# Nanobody recognition of an acyl carrier protein

The target is an acyl carrier protein from Cytophagales: MGSYSKLRKIIHVFHLYGINLLGKRKYDNFYQELKMDKVFVLGLIFELELVTKNQLNDEDAYSAQVPAYIIEKLIK

The starting binder is a nanobody (VHH): EVQLLESGGGEVQPGGSLRLSCAASGFTLSSYLTSWYRQAPGKQREWVSTINYRGSTYYAESVKGRFTISRDNAKNTLYLQMSSLRAEDTAVYYCARFVFPLLATPPGPSGVWGQGTLVTVKP

Co-folded model of the target and the binder:
Amino acid sequence: MGSYSKLRKIIHVFHLYGINLLGKRKYDNFYQELKMDKVFVLGLIFELELVTKNQLNDEDAYSAQVPAYIIEKLIK
Amino acid sequence: EVQLLESGGGEVQPGGSLRLSCAASGFTLSSYLTSWYRQAPGKQREWVSTINYRGSTYYAESVKGRFTISRDNAKNTLYLQMSSLRAEDTAVYYCARFVFPLLATPPGPSGVWGQGTLVTVKP
Repeated sequence: MGSYSKLRKIIHVFHLYGINLLGKRKYDNFYQELKMDKVFVLGLIFELELVTKNQLNDEDAYSAQVPAYIIEKLIK
Repeated sequence: EVQLLESGGGEVQPGGSLRLSCAASGFTLSSYLTSWYRQAPGKQREWVSTINYRGSTYYAESVKGRFTISRDNAKNTLYLQMSSLRAEDTAVYYCARFVFPLLATPPGPSGVWGQGTLVTVKP
């Protein structure tokens, strides 16, 4: 029930960062393919935590490389 | 109204230590992501470290284990404790606060930067 609503909020935040999650794009690497600076990835995670009211543990936030990983951890 | 002021830079021998300070005014540090960046002559500005709203800390690989970011909420001041300094750490160090798309219009991160403080590690 809440997962569908969370997913819509997550997609919206990714769009605000210019990130398209269609198809295989959710596996694009933040740094190599999306060319994001670390601070912007940490900011994205921060804003996703705000809208989902979930938190990634620090290790997951530090090591996240692709959108799909963050989505998997926040949806649960 | 929002300001960041760095201090604590100076000249140091290899292997030495320095503590940089960044006094914030006009906002509460613990409500934002705040970061240290550095820029060496002729190079692009590079990320060094970030502390998030919960106090979690993140570091560039080049400084991990040698630098420690921290904040004192009572003094509204961000710190960077640097140790085991090397010649390649020579740079102007900047603190920054970022405001991200949900918290700002227009879209995209925008930041408030300090004026910088110079760290020179002698060869």

The site is largely helical. Target residues V39, F40, L42, G43 and F46 form a nonpolar surface that extends to L16 and Y17, bordered by K38, Y62 and the acidic D37, E47, E49 and D58. The nanobody's CDR1 meets L42 and F46, its CDR2 reaches toward E49, D58 and Y62, and its CDR3 covers the side bearing L16, Y17 and E47. Numbering is sequential along each chain and follows no antibody scheme.

All structures and binding effects here come from computation, not measurement. Each design places one mutation in the running best, initially the starting nanobody, and only improvements are carried forward.

## L102->N

In CDR3, L102 lies against target L16 and E47, and its backbone forms a hydrogen bond with E47. The asparagine design is a poorer predicted binder. It cannot be placed reliably on the target, so its contacts are unknown. A polar amide is probably a poor substitute for leucine beside target L16.

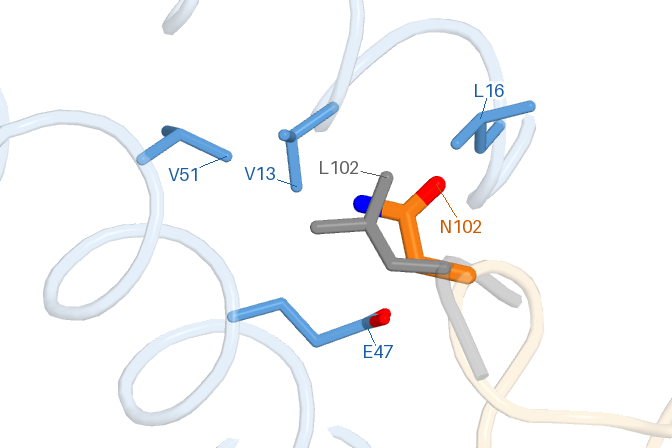
L102->N near target V13, L16, E47 and V51, with the old side chain gray, the new one orange and target residues blue. Here and below, any dashes link polar atoms that lie close in one sampled model; the description keeps to bonds found in a majority of the models.

## L33->A

L33 of CDR1 rests on target L42 and F46. Shortening it to alanine is computed to be strongly unfavorable, and no dependable binding geometry emerges. A methyl group likely falls short of these two side chains, leaving a gap in the middle of the interface.

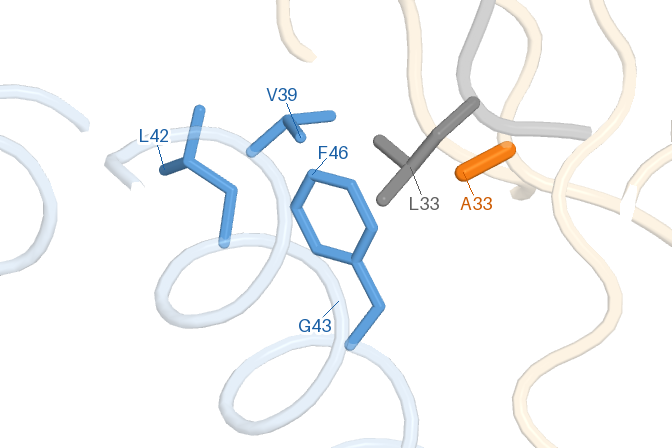
L33->A with target V39, L42, G43 and F46.

## S31->N

S31, also in CDR1, makes no lasting contact with the target. With asparagine, predicted binding is essentially unchanged, and serine stays. The new side chain finds no steady partner either, which presumably explains the indifference.

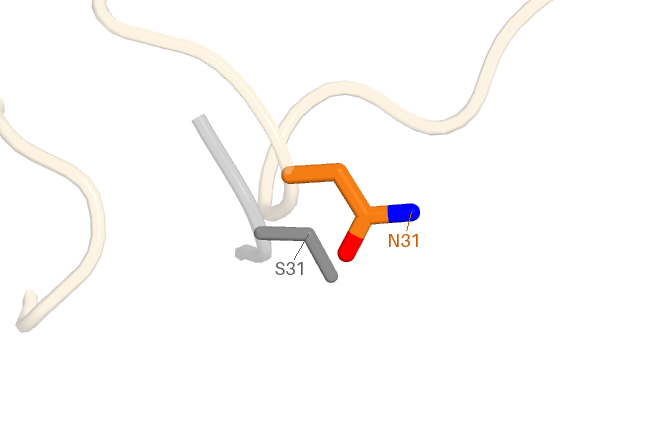
S31->N, with no target residue close enough to be drawn.

## P101->L

The ring of P101 in CDR3 touches target L16 and Y17. Leucine here makes a poorer predicted binder, with an uncertain position on the target. Both residues are nonpolar, so the loss may reflect proline's compact shape or its restraint of the loop backbone.

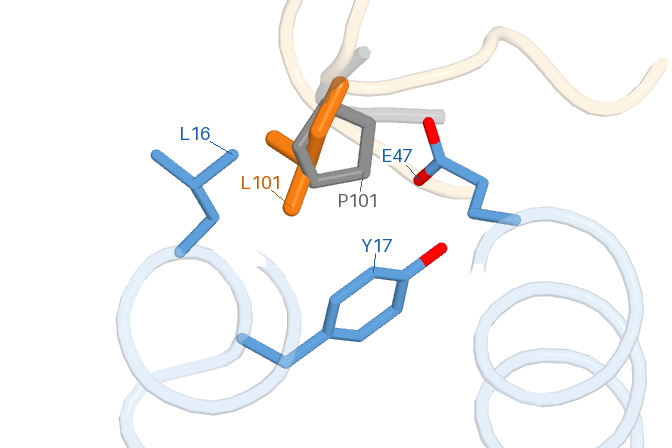
P101->L beside target L16, Y17 and E47.

## T50->R

T50 of CDR2 sits against target L42. The mutation to arginine is computed to be highly unfavorable. No well-defined complex results, but a long, charged side chain plausibly lacks both room and solvation where threonine meets the leucine.

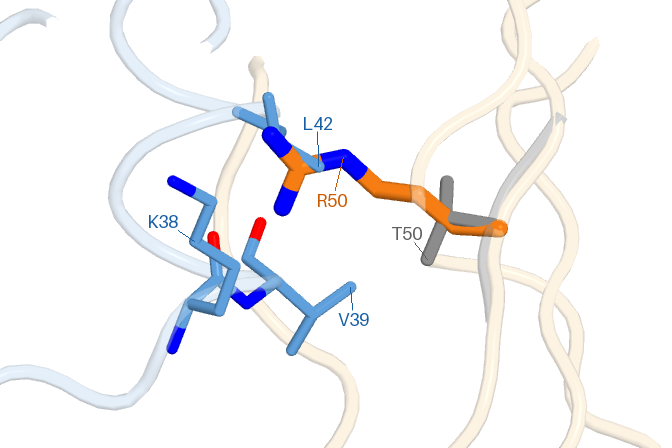
T50->R, overlaid on the earlier pose, with target K38, V39 and L42.

## Y53->R

Y53 in CDR2 contacts target F46 and forms a hydrogen bond with E49. The arginine design is a poorer predicted binder. Although arginine could in principle pair with E49, there is no trustworthy structure to support that pairing. The position may prefer a nonpolar ring against F46.

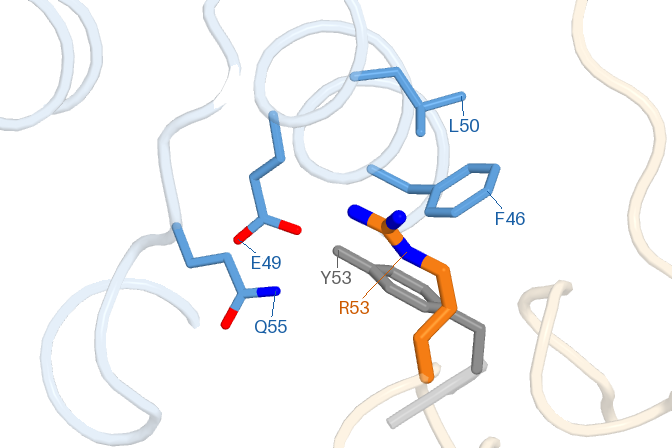
Y53->R among target F46, E49, L50 and Q55.

## R54->M

The binder's R54 forms salt bridges with target E49 and D58 and leans on Q55. Methionine gives a much poorer predicted binder whose docking is unresolved. It retains a long, flexible chain but carries no charge, which suggests that this acidic edge needs a positive partner.

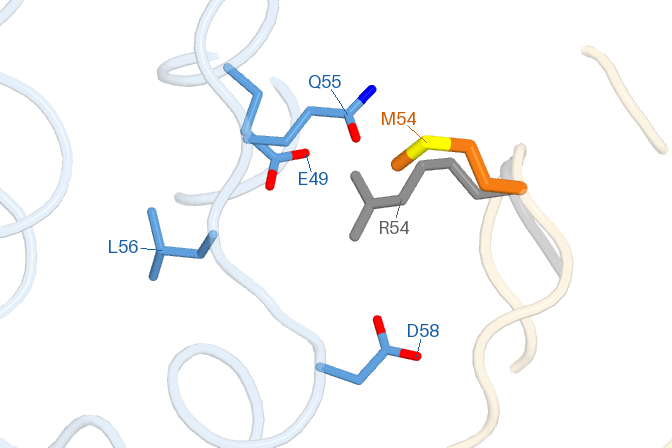
R54->M, overlaid on the earlier pose, with target E49, Q55, L56 and D58.

## L102->Y

This design puts tyrosine in place of the CDR3 leucine that meets target L16 and E47. The change is computed to be unfavorable, and the new contacts cannot be assigned. Since asparagine also loses ground, the position seems suited to a medium-sized aliphatic group.

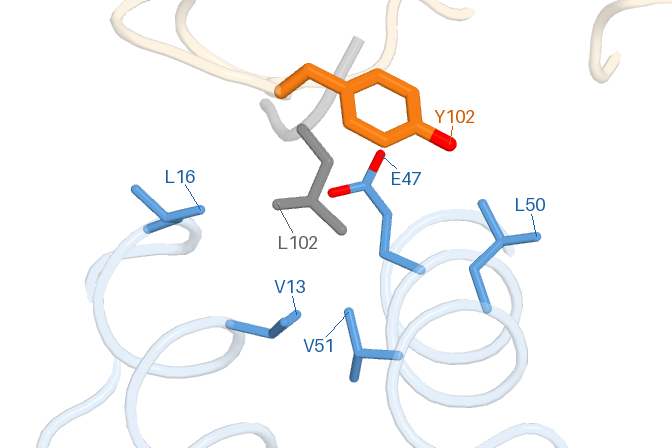
L102->Y with target V13, L16, E47, L50 and V51.

## F100->W

F100 of CDR3 nestles among target Y17, F40, G43 and E47. With tryptophan, the nanobody is a poorer predicted binder and has no settled placement. Glycine leaves a hollow on a helix surface, and the one at G43 may fit a phenyl ring better than the larger indole.

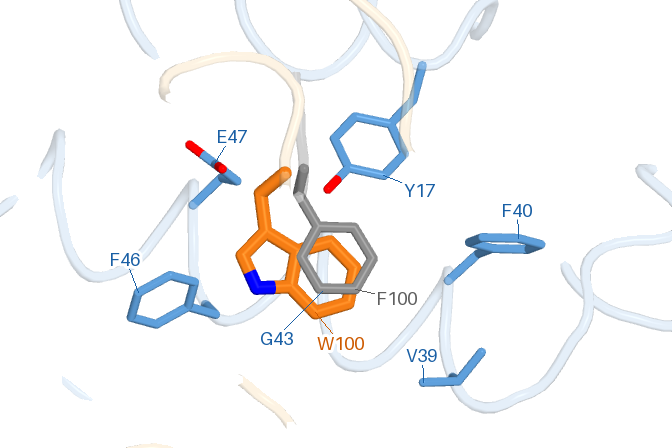
F100->W among target Y17, V39, F40, G43, F46 and E47.

## Y58->R

The binder's Y58, in CDR2, lies against target L42 and Y62. Arginine is computed to be unfavorable, leaving the bound arrangement in doubt. Any attraction to nearby target D58 apparently fails to repay the loss of the aromatic ring.

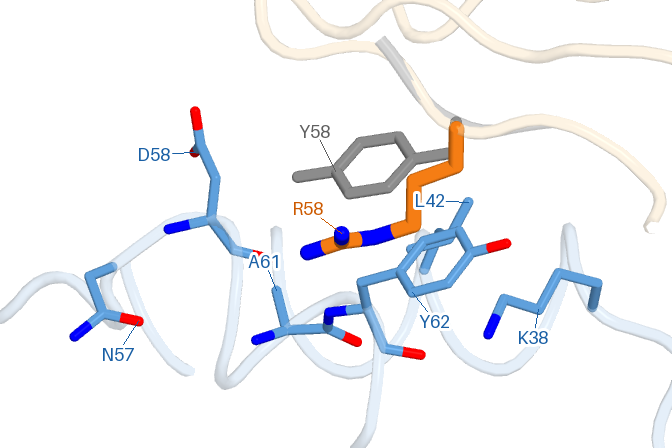
Y58->R, overlaid on the earlier pose, with target K38, L42, D58 and Y62.

## Y58->K

Lysine now replaces the same tyrosine beside target L42 and Y62. This too is a poorer predicted binder, again without a reliable structure. A flexible cation probably covers these residues less well than a flat ring does. The starting nanobody remains the running best.

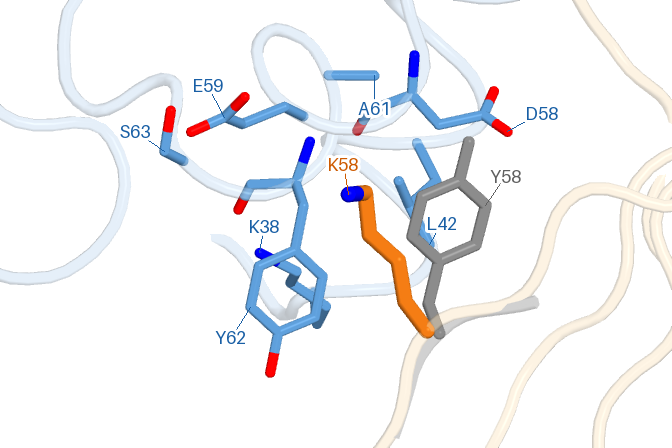
Y58->K, overlaid on the earlier pose, with target K38, L42, D58, E59 and Y62.

## L33->F

Phenylalanine replaces the CDR1 leucine that touches target L42 and F46. The design is a better predicted binder and becomes the running best. F33 keeps both partners and also reaches target G43. Elsewhere, binder Y37 settles against target D37, while binder Y53 loses its hydrogen bond to E49. The larger side chain likely fills space over the glycine, consistent with the heavy cost of alanine here.

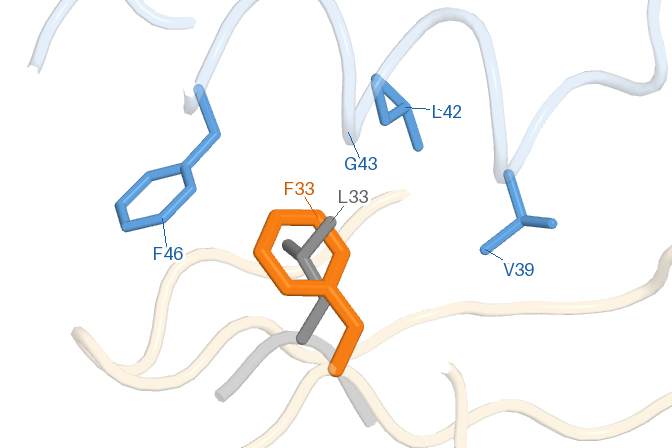
L33->F with target V39, L42, G43 and F46.

## F100->A

In the new running best, F100 contacts target V39, F40, G43 and E47. Reducing it to alanine is computed to be strongly unfavorable. The complex is no longer well defined, probably because the hollow is left empty. Taken with the tryptophan result, this points to a close size match for phenylalanine.

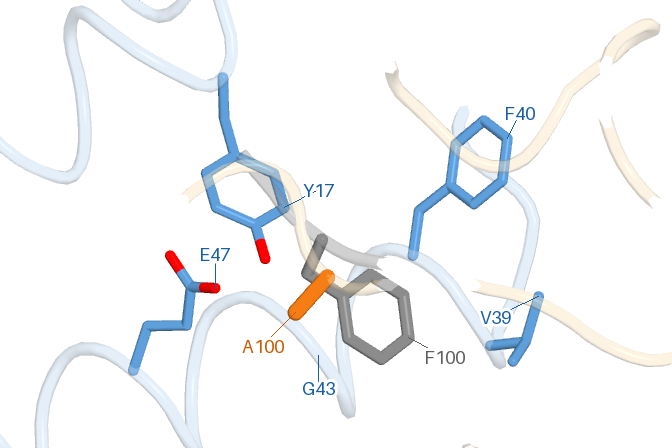
F100->A among target Y17, V39, F40, G43 and E47.

## Y53->P

With F33 in place, the binder's Y53 touches only target F46. Proline yields a much better predicted binder and is carried forward. P53 keeps the F46 contact, and new ones form between binder N52 and target F46, binder W47 and target Y62, and binder Y58 and target D58. A hydrogen bond from binder K64 to target Y62 is lost.

Because the gains lie at other residues, proline may act by shaping CDR2 so that the surrounding surface seats more closely. Unlike arginine, it also preserves a nonpolar ring beside F46.

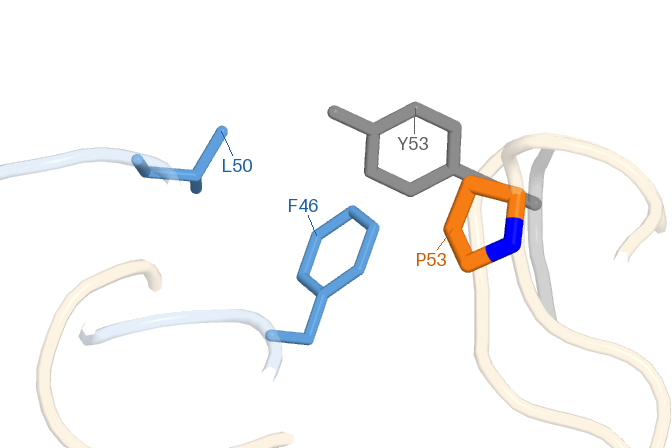
Y53->P beside target F46 and L50.

## R54->K

The binder's R54 now lies along target F46 and Q55 and forms a salt bridge with E49. Lysine is computed to be unfavorable. It retains the bridge and the F46 contact but loses Q55. Binder W47 also parts from target Y62, and target D58 loses its hydrogen bond with binder S56 and its packing against Y58. Charge alone thus seems insufficient, and arginine's broad guanidinium group may help position the loop.

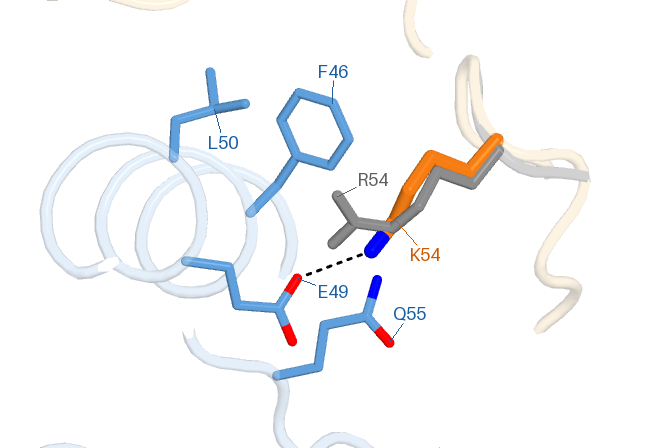
R54->K with target F46, E49, L50 and Q55.

## Y58->V

At this stage, binder Y58 touches target L42, D58 and Y62 and forms a hydrogen bond with D58. The valine design is a poorer predicted binder. V58 reaches L42 and Y62 but not D58. Binder Y37 and F98 lose their packing against target D37 and F40, respectively, and binder E61 loses its hydrogen bond to Y62. Valine is nonpolar but probably too short to span this patch.

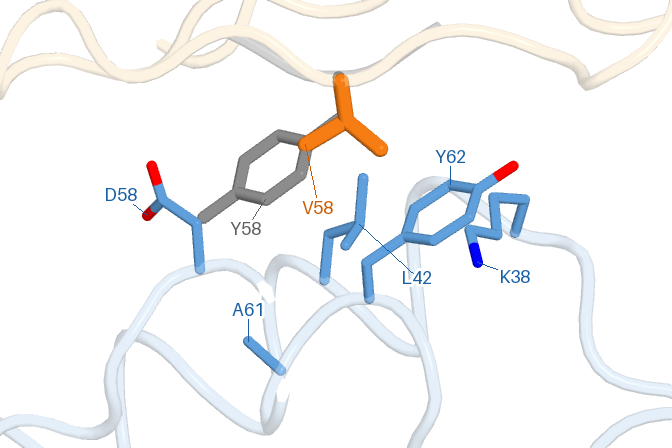
Y58->V with target K38, L42, D58, A61 and Y62.

## Y58->E

Glutamate replaces the same tyrosine among target L42, D58 and Y62. The result is a much poorer predicted binder. E58 still touches L42 and Y62, but its carboxylate sits close to that of target D58. Hydrogen bonds from binder S56 to D58 and from the binder's Y59 backbone to Y62 disappear. Repulsion between the acids likely compounds the loss of the ring.

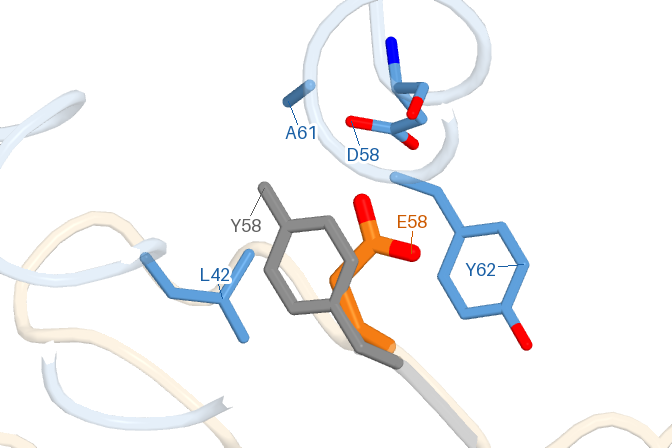
Y58->E with target L42, D58, A61 and Y62.

## Y58->F

This mutation removes only the hydroxyl from binder Y58, which contacts target L42 and Y62 and hydrogen-bonds to D58. It is computed to be favorable and joins the running best. F58 gives up the hydrogen bond yet still touches all three residues. The ring appears to be what matters, and the hydroxyl may cost more to strip of water than its bond returns.

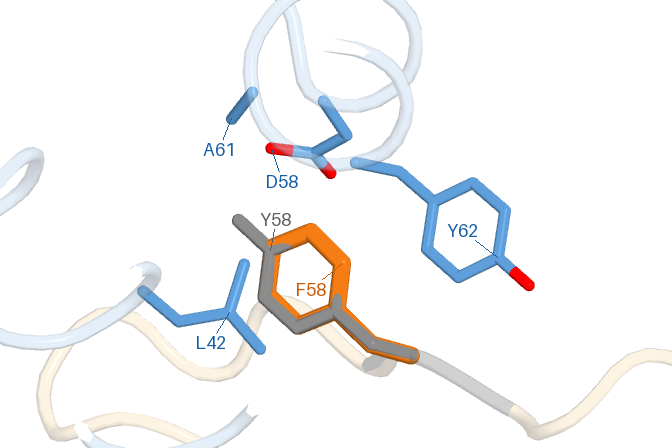
Y58->F with target L42, D58, A61 and Y62.

## T34->M

T34 adjoins F33 in CDR1 but has no persistent partner on the target. Methionine is computed to be neutral and is not retained. It makes no steady contact either, probably because this side chain faces away from the interface.

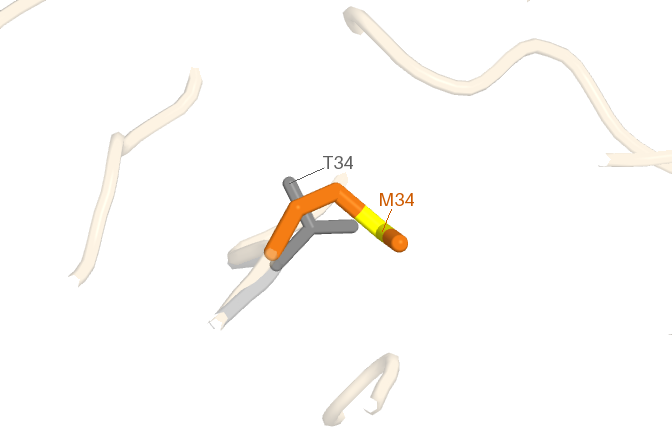
T34->M, with no target residue near enough to be drawn.

## The final design and what the target favors

The best design combines L33->F, Y53->P and Y58->F: EVQLLESGGGEVQPGGSLRLSCAASGFTLSSYFTSWYRQAPGKQREWVSTINPRGSTFYAESVKGRFTISRDNAKNTLYLQMSSLRAEDTAVYYCARFVFPLLATPPGPSGVWGQGTLVTVKP

It is a much better predicted binder than the starting nanobody, and its interface is modelled with confidence.

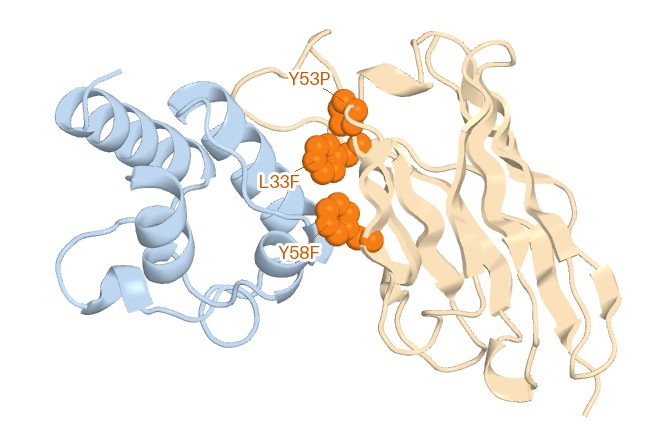
The whole final complex, with the target pale blue, the binder pale orange and the side chains changed by L33->F, Y53->P and Y58->F as orange spheres.

The predictions favor closely fitted nonpolar side chains over the target helix that runs through L42, G43 and F46. Phenylalanine is the best residue tried at binder positions 33 and 100, both next to G43, and alanine at either is very costly. Toward target L16, the binder's P101 and L102 are preferred to the replacements tested. Added bulk helps only where it fits, as tryptophan at 100 and tyrosine at 102 are both computed to weaken binding.

In CDR2, the predictions favor proline at 53 against target F46, arginine at 54 to pair with E49 and reach Q55, and phenylalanine at 58 across L42 and Y62. The tyrosine hydrogen bonds at 53 and 58 appear dispensable. Changes to avoid include removing the charge at 54, placing arginine at 50 or 53, and putting a charge at 58, above all an acid beside target D58. The mutations at 31 and 34, which lack steady target contacts, bring no predicted gain.